# An antibody Fv against a bacterial lipoprotein

Target, a bacterial periplasmic or secreted lipoprotein, or one domain of it: MSISSREAIRKIEADGWYKAGQTGDHIHFKHPTKPGKATIPHPNKDLTIKTIRSIEKQTGVSLR

Starting Fv: VH: EVQLVESGGGLVQPGGSLRLSCAASGFTSSNYEMHWVRQAPGKGLEWVASIVMSKGSSSYADSVKGRFTISADTSKNTAYLQMNSLRAEDTAVYYCAREDHGDLNSIGALHYWGQGTLVTVSS VL: DIQMTQSPSSLSASVGDRVTITCRASQSIRYYLAWYQQKPGKAPKLLIYSASTLQSGVPSRFSGSRSGTDFTLTISSLQPEDFATYYCQQYFTDFFTFGQGTKVEIK

Predicted complex (target, then binder):
Amino acid sequence: MSISSREAIRKIEADGWYKAGQTGDHIHFKHPTKPGKATIPHPNKDLTIKTIRSIEKQTGVSLR
Amino acid sequence: EVQLVESGGGLVQPGGSLRLSCAASGFTSSNYEMHWVRQAPGKGLEWVASIVMSKGSSSYADSVKGRFTISADTSKNTAYLQMNSLRAEDTAVYYCAREDHGDLNSIGALHYWGQGTLVTVSS
Amino acid sequence: DIQMTQSPSSLSASVGDRVTITCRASQSIRYYLAWYQQKPGKAPKLLIYSASTLQSGVPSRFSGSRSGTDFTLTISSLQPEDFATYYCQQYFTDFFTFGQGTKVEIK
């Protein structure tokens, strides 16, 4: 079961995370009320389970 | 300067096969999506397939899934579209197009386009 | 599968007219909408991305707007070089879709 970076981005944006910067192919996100940042490698049509878990930990959003 | 050049179009019979190439130059990274978009004569644009060049992962439109295969050779900075089991409705100009890494919100919009290559599927 | 419904299919207008073209998404795509211009025999050219952001080098007479799932491309004062076909495109999902196009003819 895979999820693309595009799907991950859309899901965290639905939770209120917004694009705040980019380093190479890594897009950095912030949230107006949640601390820290989230980082999503894009484009990537098949995120690894490690990356998915990292984004979920950073954002509190389930990507499955 | 970014440039995309398609090649490989031509006349082919129904049921036949053809391989298109899209040679890219002027890009500094291969971690971009390359896209194929086609346009049947007198018709609109139809997205066909995409690939992340550096990773090889791909997506396909339902109309071509199972018949077309997109692939990449990063050493040549070239994407390919292998078209099998061709049908008359596949007759179109085939463009390759690429996303830009500029504005964060432009990722997904097709900034760069080749000139197109014509594929005609006819008896 | 996200359908993009574009209207009108064609229009005729005079130089200097304000022209509006609309595109409706079958579901929410937020602001992930681009507009392209295509002249006969040429590849499409990106005009607008993110629904309303003008691409570099595109004349300021072009603008885009969004209201929910309805998107509008406006040409504030039509010029002879604006004779072309215009397409909207969603890039919200990994499966891009285009509207069917709007042909703008100069009277």
């Amino acid at each position: 079961m895979s999820i693309s970076s595009r799907e991950a981005i859309r899901k965290i944006e639905a939770d209120g995370w917004y694009k705040a910067g980019q380093t190479g192919d890594h897009i950095h996100f912030k949230h107006p009320t949640k601390p820290g940042k989230a980082t999503i490698p894009h484009p990537n049509k098949d995120l690894t389970i490690k990356t998915i878990r990292s984004i979920e930990k950073q954002t509190g959003v389930s990507l499955r | 300067e970014v440039q995309l050049v398609e090649s490989g179009g031509g006349l082919v019979q129904p049921g036949g096969s053809l391989r298109l190439s899209c040679a890219a130059s002027g890009f500094t990274s291969s971690n971009y999506e390359m896209h194929w978009v086609r346009q049947a004569p007198g018709k609109g644009l139809e997205w066909v397939a995409s690939i992340v060049m550096s990773k090889g992962s791909s997506s396909y439109a339902d109309s071509v899934k199972g018949r077309f295969t997109i692939s990449a050779d990063t050493s040549k900075n070239t994407a390919y579209l292998q078209m099998n089991s061709l049908r008359a409705e596949d007759t179109a100009v085939y463009y390759c197009a690429r996303e830009d890494h500029g504005d964060l919100n432009s990722i997904g919009a097709l900034h760069y386009w080749g000139q197109g290559t014509l594929v005609t599927v006819s008896s | 599968d996200i359908q993009m419904t574009q209207s009108p299919s064609s229009l005729s207008a005079s130089v200097g007219d304000r022209v509006t073209i609309t595109c409706r998404a079958s579901q929410s795509i937020r602001y992930y909408l681009a507009w392209y211009q295509q002249k006969p025999g040429k590849a499409p050219k990106l005009l607008i991305y993110s629904a309303s952001t003008l691409q570099s080098g595109v004349p300021s007479r072009f603008s885009g707007s969004r209201s929910g799932t309805d998107f509008t491309l406006t040409i504030s004062s039509l010029q002879p070089e604006d004779f072309a076909t215009y397409y909207c495109q969603q890039y919200f999902t990994d499966f891009f879709t285009f509207g069917q196009g709007t042909k703008v003819e100069i009277k």

The site is rich in positive charge. A target helix offers Arg6, Arg10 and Glu13, a strand carries Lys19, and loops present Asp25 and the stretch from His42 to Lys45. Numbering is sequential along each chain.

All structures and outcomes here are predictions, with no affinity measurement behind them. Each candidate is built on and compared with the template, the best design so far.

## The heavy-chain loops and their neighbours

What does heavy-chain D103G + L104S do? In CDR-H3, Asp103 has no steady contact, while Leu104 lies against target Lys19 and Gly21 and hydrogen-bonds to Lys19 through its backbone.

Result: Predicted binding is improved, and this becomes the template. Ser104 only grazes Lys19, Gly103 makes no steady contact, and light-chain Arg30 now meets target Ala14. Smaller residues may let the loop settle, though the contacts hardly explain the gain.

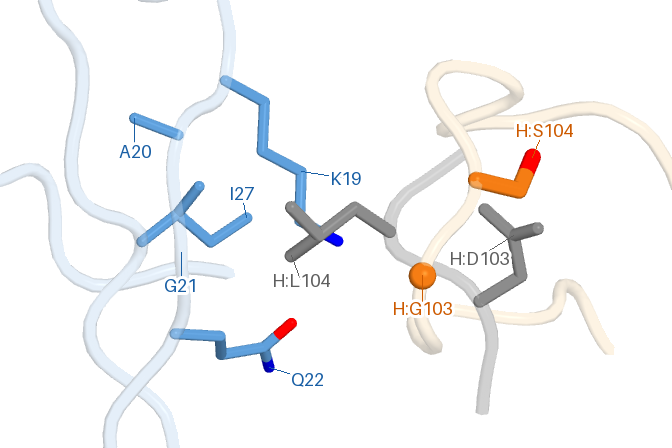
Heavy-chain D103G + L104S near target Lys19 and Gly21, with old side chains gray, new ones orange and target residues blue. Dashes in these pictures mark polar contacts in a single prediction; only those that persist from model to model count as bonds in the text.

What about heavy-chain K55Y + S58A with light-chain R30K? Lys55 pairs with target Asp25 and touches Asn44, Ser58 brushes Lys45, and Arg30 rests on Ala14.

Result: The candidate is far less likely to bind, by the model, and has no reliable placement. Tyrosine cannot keep the salt bridge, which is one possible cause.

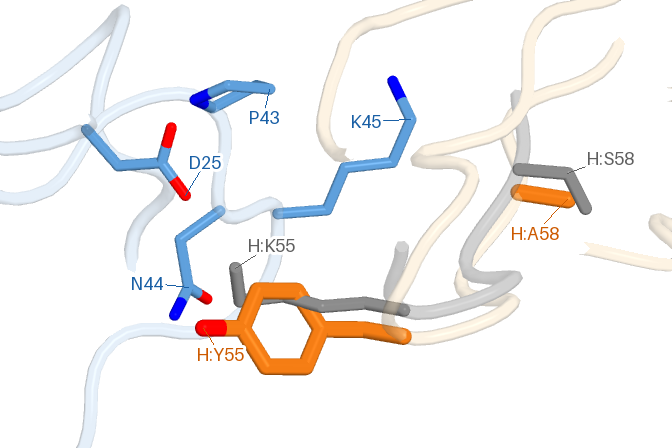
Heavy-chain K55Y + S58A near target Asp25, Asn44 and Lys45.

How does heavy-chain S50H + E99N + N105R + G108I fare? Ser50 hydrogen-bonds to target Lys45, Glu99 pairs with Arg6, Gly108 skims Arg6, and Asn105 has no steady partner.

Result: It underperforms badly in silico, with no trustworthy pose. Losing an acid and adding bulk may suit this basic surface poorly.

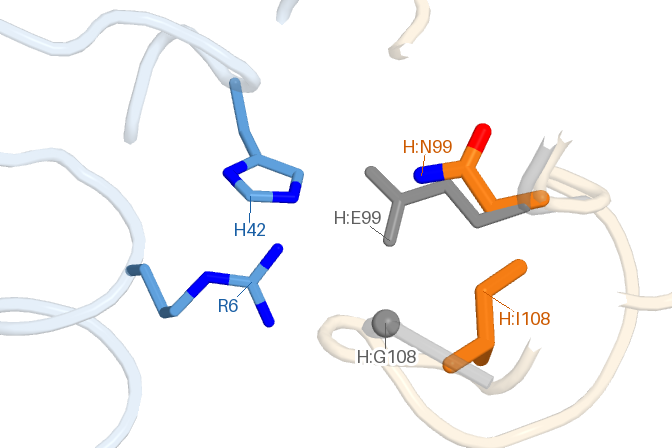
Heavy-chain E99N + G108I near target Arg6 and His42.

What follows from heavy-chain S58A + N105S + G108D with light-chain T53N? Ser58 and Gly108 only graze target Lys45 and Arg6, respectively; the other two lack steady contacts.

Result: The predicted effect is positive, giving a new template. The Ser105 backbone bonds to target Lys19, and heavy-chain Ser106 now bonds to Glu13 and nestles against Lys19 and Phe29. Asp108 finds no steady partner and heavy-chain Glu99 loses Arg6, so a better-seated CDR-H3 seems a likelier reason than charge pairing.

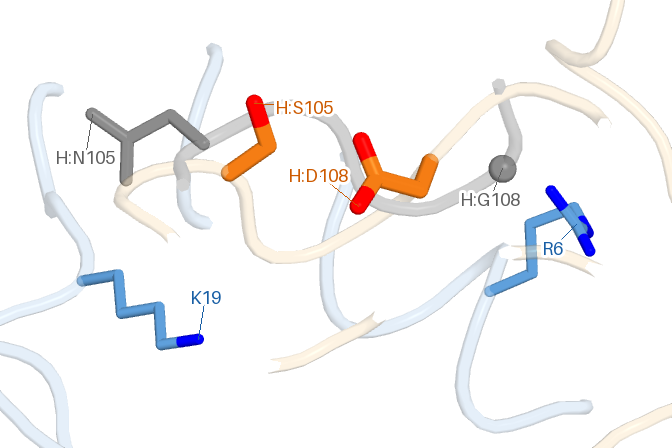
Heavy-chain N105S + G108D near target Arg6 and Lys19.

## Around the target's helix and strand

What happens with heavy-chain H101G and light-chain F92I? His101 has no steady contact; Phe92 lies against target Arg10 and bonds to it through the backbone.

Result: Predicted binding is reduced. Ile92 keeps both contacts, but heavy-chain Ser105 loses its bond to Lys19 and Ser106 its bond to Glu13. New salt bridges from heavy-chain Asp108 to Arg6 and Arg10 apparently cannot compensate.

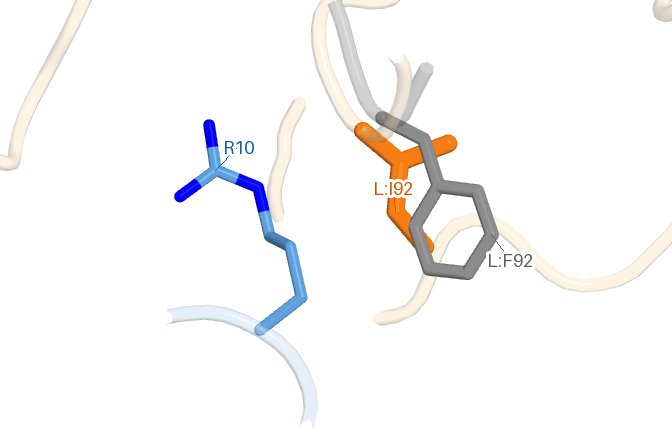
Light-chain F92I beside target Arg10.

And heavy-chain G103T with light-chain Y32G + F92S? The Gly103 backbone now bonds to target Lys19, Tyr32 bonds to Glu13, and both aromatic residues flank Arg10.

Result: This is expected to be a weaker binder. Thr103 loses Lys19, Gly32 loses Glu13, and Ser92 touches Arg10 without the backbone bond. Flat rings suit arginine's flat, charged end, so removing two probably hurts.

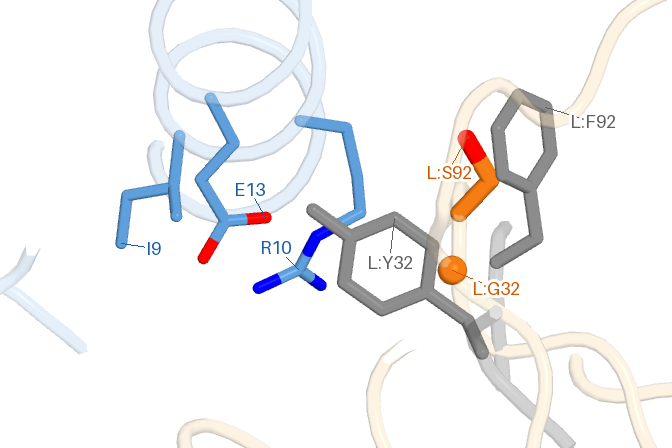
Light-chain Y32G + F92S near target Ile9, Arg10 and Glu13.

What comes of heavy-chain S50V + S59T + S105T? Ser50 and Ser59 hydrogen-bond to target Lys45, and the Ser105 backbone to Lys19.

Result: The candidate underperforms in silico. Thr105 keeps its bond, but Val50 and Thr59 scarcely reach Lys45, which pairs with heavy-chain Glu33 and light-chain Asp94 instead. Small, unbranched hydroxyl side chains may hold this lysine best.

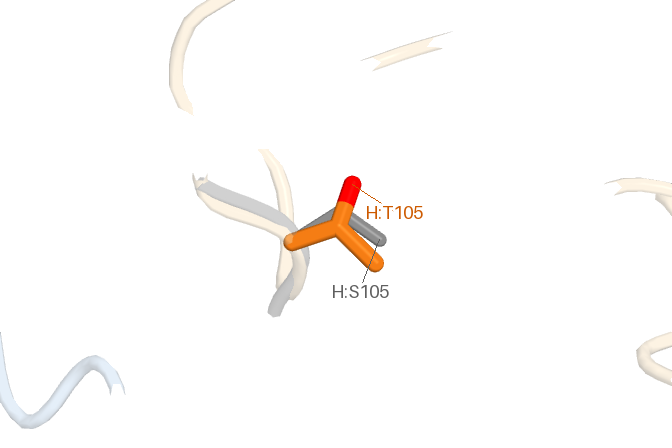
Heavy-chain S105T, with no target residue close enough to draw.

Does heavy-chain H101S + S105R matter? His101 lacks a steady contact, and Ser105 holds target Lys19 through its backbone.

Result: Predicted binding is essentially unchanged, and the template stays. Ser101 has no steady partner and Arg105 keeps the backbone bond, which seems indifferent to the side chain.

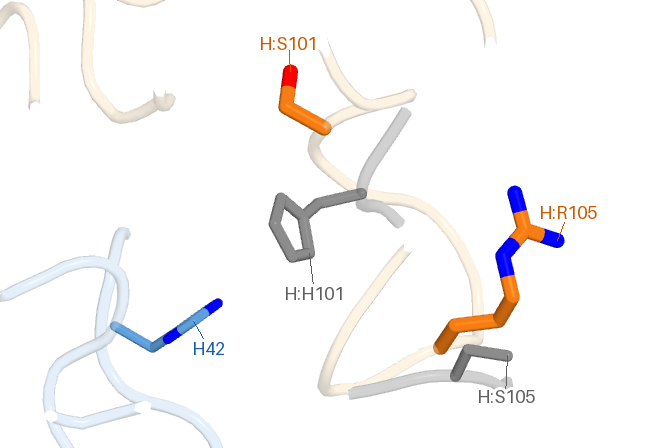
Heavy-chain H101S + S105R near target His42.

What of heavy-chain I107T with light-chain R30V? Ile107 sits against target Arg6 and Ile9, and Arg30 against Ala14.

Result: The predicted effect is negative. Neither replacement keeps a steady contact, and heavy-chain Gly103 and Ser105 release Lys19. Isoleucine's nonpolar bulk may brace CDR-H3 against the helix, though the shorter side chain at 30 could also contribute.

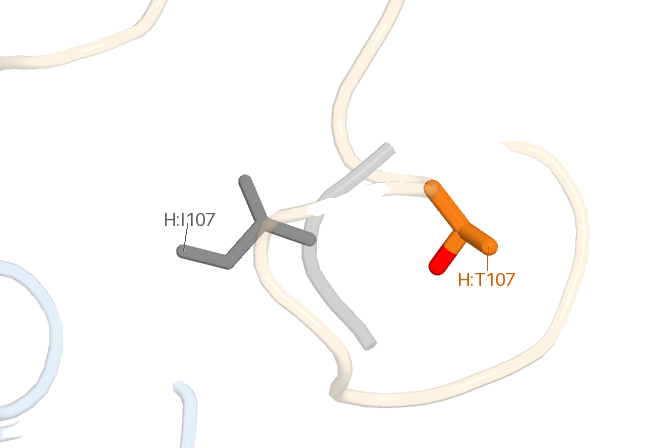
Heavy-chain I107T, with the old binder laid onto the new pose and no target residue close enough to draw.

How about heavy-chain S106T with light-chain R30I + Y91G? Ser106 fits among target Ile9, Lys19, Ile27 and Phe29 and bonds to Glu13. Arg30 touches Ala14, and the Tyr91 backbone bonds to Arg6.

Result: Predicted binding is sharply reduced. Thr106 bonds to Lys19 but loses Ile9, Glu13 and Phe29, Ile30 grazes Glu13, and the Gly91 backbone switches to Arg10. The niche at 106 may be too tight for an extra methyl group.

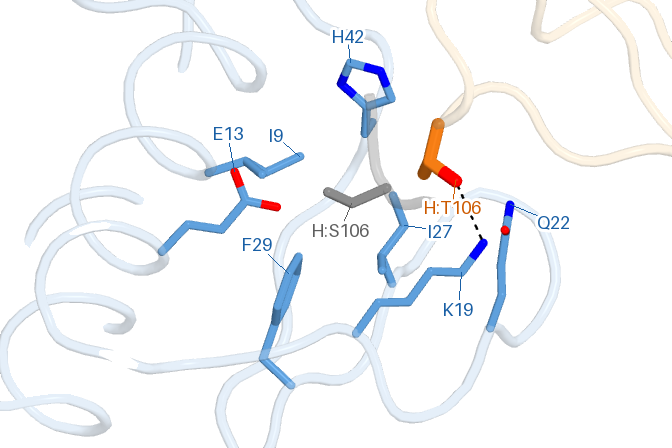
Heavy-chain S106T among target Ile9, Glu13, Lys19, Ile27 and Phe29.

## The light-chain loops and the rim

What does light-chain R30V + Y91G do with Ser106 left alone? Again, Arg30 touches target Ala14 and the Tyr91 backbone holds Arg6.

Result: It is much less likely to bind, by the model, and no dependable pose emerges. Thr106 therefore need not explain the previous loss. Tyr91's ring may support the loop that presents its backbone.

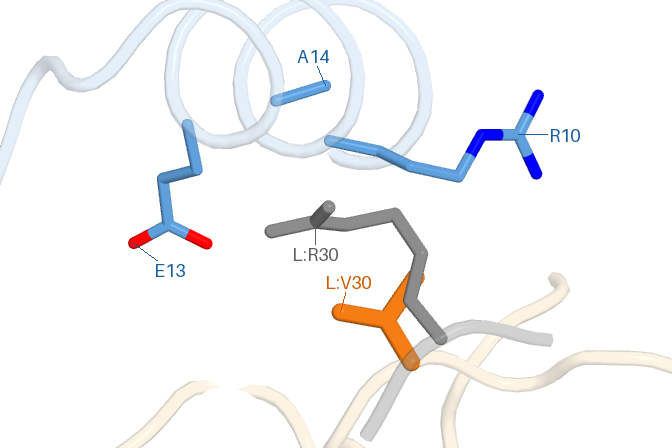
Light-chain R30V near target Arg10, Glu13 and Ala14.

How does heavy-chain Y32W + S50G with light-chain Y91I + F92D compare? Tyr32 brushes target Pro43, Ser50 bonds to Lys45, and Tyr91 and Phe92 hold Arg6 and Arg10, respectively.

Result: This is expected to be a far weaker binder, and its placement is uncertain. An acid near Arg10 may be no substitute for two rings and a hydroxyl.

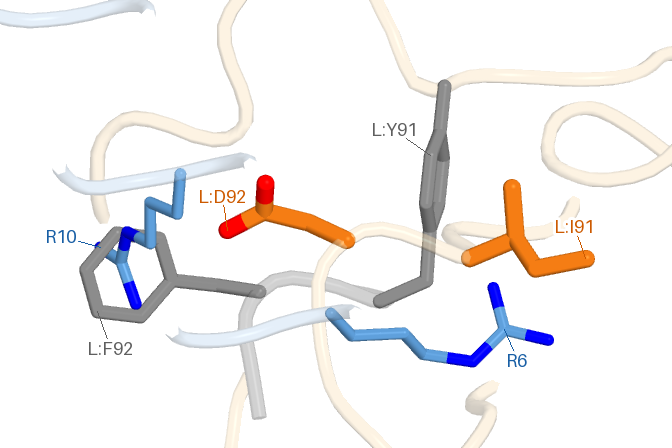
Light-chain Y91I + F92D near target Arg6 and Arg10.

What about heavy-chain N31F + Y32T with light-chain R30I + F92N? Asn31 bonds to target Asp25 and touches Pro43, which Tyr32 skims. Arg30 meets Ala14, and Phe92 lies along Arg10.

Result: The predicted effect is strongly negative. Phe31 rests on Gly24 and Asp25 without a hydrogen bond, Ile30 moves to Arg10, and Asn92 bonds to Arg10 but no longer lies against it. Both the lost polar match and the lost ring may count.

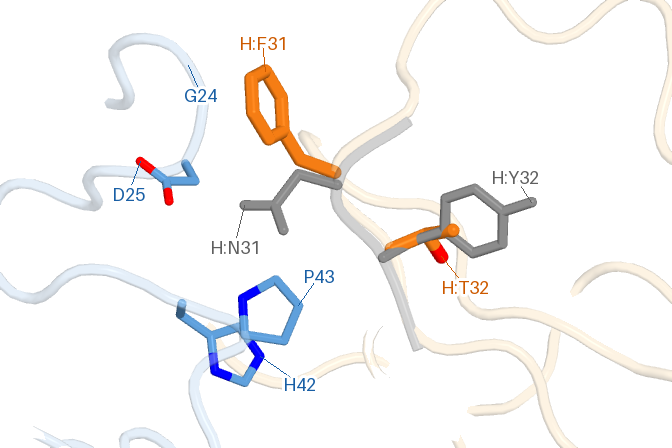
Heavy-chain N31F + Y32T near target Gly24, Asp25 and Pro43.

What happens with heavy-chain S50G and light-chain F92W? Ser50 bonds to target Lys45, while Phe92 gives Arg10 a ring and a backbone bond.

Result: The candidate heavily underperforms in silico. Gly50 hardly reaches Lys45, Trp92 touches Arg10 without the backbone bond, and light-chain Tyr32 no longer lies against Arg10. The larger ring may crowd this spot, or the missing hydroxyl may dominate.

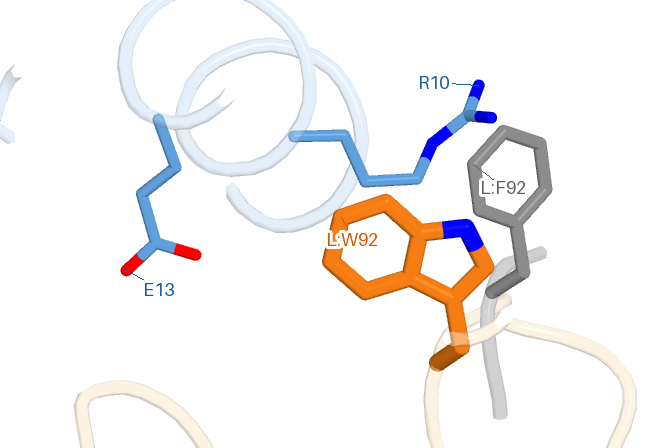
Light-chain F92W near target Arg10 and Glu13.

And heavy-chain S54N + D100N with light-chain F92Y? Ser54 and Asp100 have no steady contacts; Phe92 holds target Arg10 as before.

Result: This is expected to be a stronger binder and becomes the template. Tyr92 keeps phenylalanine's contacts and adds a hydrogen bond to Arg10, while heavy-chain His101 bonds to Gln22. The added hydroxyl is a plausible reason, although the asparagines, without steady contacts themselves, could help indirectly.

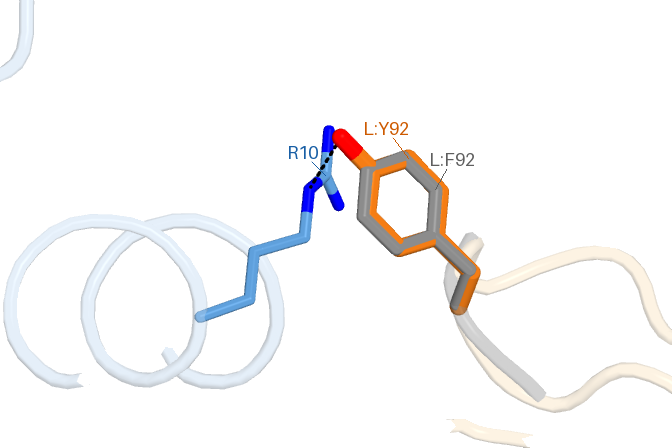
Light-chain F92Y beside target Arg10.

## The outer contacts of both chains

What follows from heavy-chain S59R with light-chain Y31L + Y92T + F96H? Ser59 bonds to target Lys45, Tyr31 to Glu13 and Tyr92 to Arg10, while Phe96 lies against Arg6.

Result: Predicted binding is greatly reduced. Arg59 bonds to the Lys45 backbone and pairs with Asp46, but Leu31 loses Glu13, Thr92 loses its hydrogen bonds, and His96 only grazes Arg6. The weakened hold on the helix probably outweighs the new salt bridge.

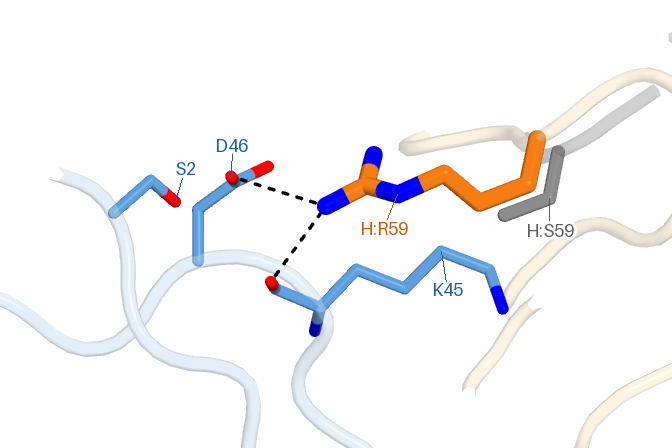
Heavy-chain S59R near target Lys45 and Asp46.

How does heavy-chain S59Q + H101L with light-chain Y91W fare? Ser59 bonds to target Lys45, His101 bonds to Gln22 and touches His42, and the Tyr91 backbone holds Arg6.

Result: It is far less likely to bind, by the model. All three hydrogen bonds disappear, although Gln59 still touches Lys45. Leucine has no polar group for Gln22, and tryptophan may be too large at 91.

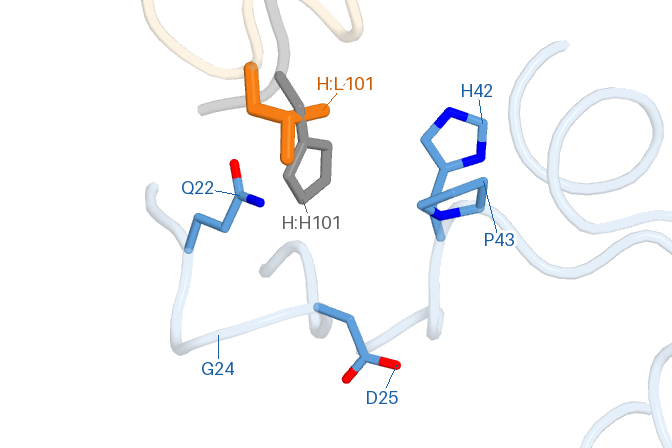
Heavy-chain H101L near target Gln22 and His42.

What does heavy-chain N31W + G102E + G103K do? Asn31 touches target Asp25, Gly102 skims Lys19 and Gln22, and the Gly103 backbone bonds to Lys19.

Result: The candidate underperforms in silico. Trp31 lies on Gly24 and Asp25 and Glu102 grazes Gln22, but Lys103 and Ser105 lose Lys19 and Ser106 loses Glu13. Replacing the glycines may disturb the loop's turn.

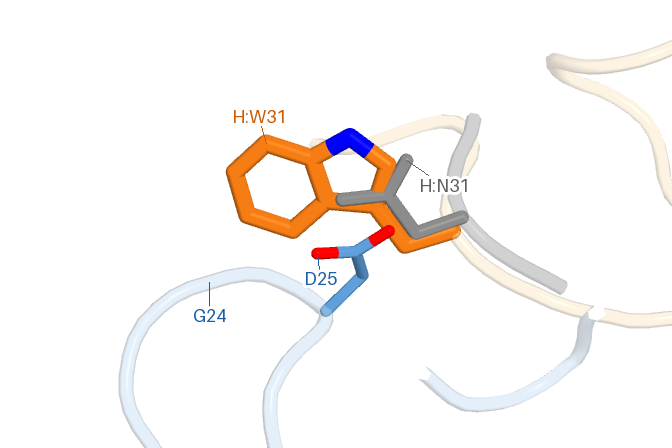
Heavy-chain N31W near target Gly24 and Asp25.

## What the target wants

The best design carries heavy-chain S54N + S58A + D100N + D103G + L104S + N105S + G108D and light-chain T53N + F92Y. It is expected to be a much stronger binder than the start, with a confidently modelled interface.

Final Fv: VH: EVQLVESGGGLVQPGGSLRLSCAASGFTSSNYEMHWVRQAPGKGLEWVASIVMNKGSASYADSVKGRFTISADTSKNTAYLQMNSLRAEDTAVYYCARENHGGSSSIDALHYWGQGTLVTVSS VL: DIQMTQSPSSLSASVGDRVTITCRASQSIRYYLAWYQQKPGKAPKLLIYSASNLQSGVPSRFSGSRSGTDFTLTISSLQPEDFATYYCQQYYTDFFTFGQGTKVEIK

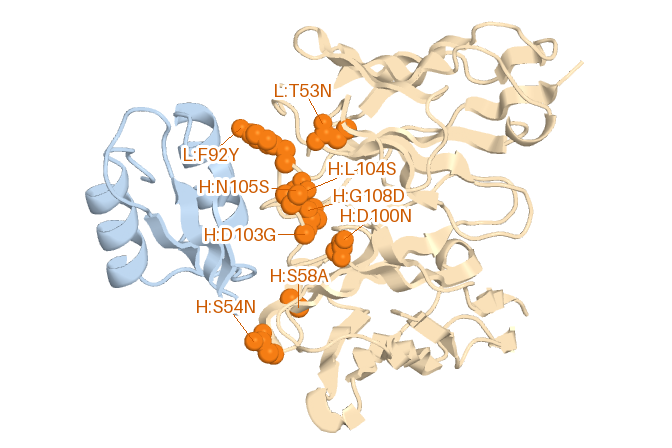
The whole final complex, with the target pale blue, the binder pale orange and side chains that differ from the start as orange spheres.

Because changes came in groups, preferences at single positions are inferences. Along the target helix, the predictions favor light-chain aromatics: Tyr32 and Tyr92 around Arg10, Tyr31 and Tyr32 bonding to Glu13, and Tyr91 and Phe96 at Arg6. Arg6 also pairs with light-chain Asp94 and heavy-chain Glu33, while light-chain Arg30 reaches Ala14.

In the heavy chain, they favor a compact CDR-H3, with Gly103 and residue 105 offering backbone to target Lys19, small Ser106 in its niche, and nonpolar Ile107 against the helix. Ser50 and Ser59 supply hydroxyls for Lys45, and Lys55 a positive charge for Asp25.

They disfavor stripping or enlarging the light-chain rings at 91 and 92 beyond phenylalanine or tyrosine, replacing the serines around Lys45, and adding bulk at the CDR-H3 glycines 102 and 103. Extra salt bridges often appear in candidates predicted to be weaker, so on this basic surface they should not come at the cost of close fit and hydrogen bonds.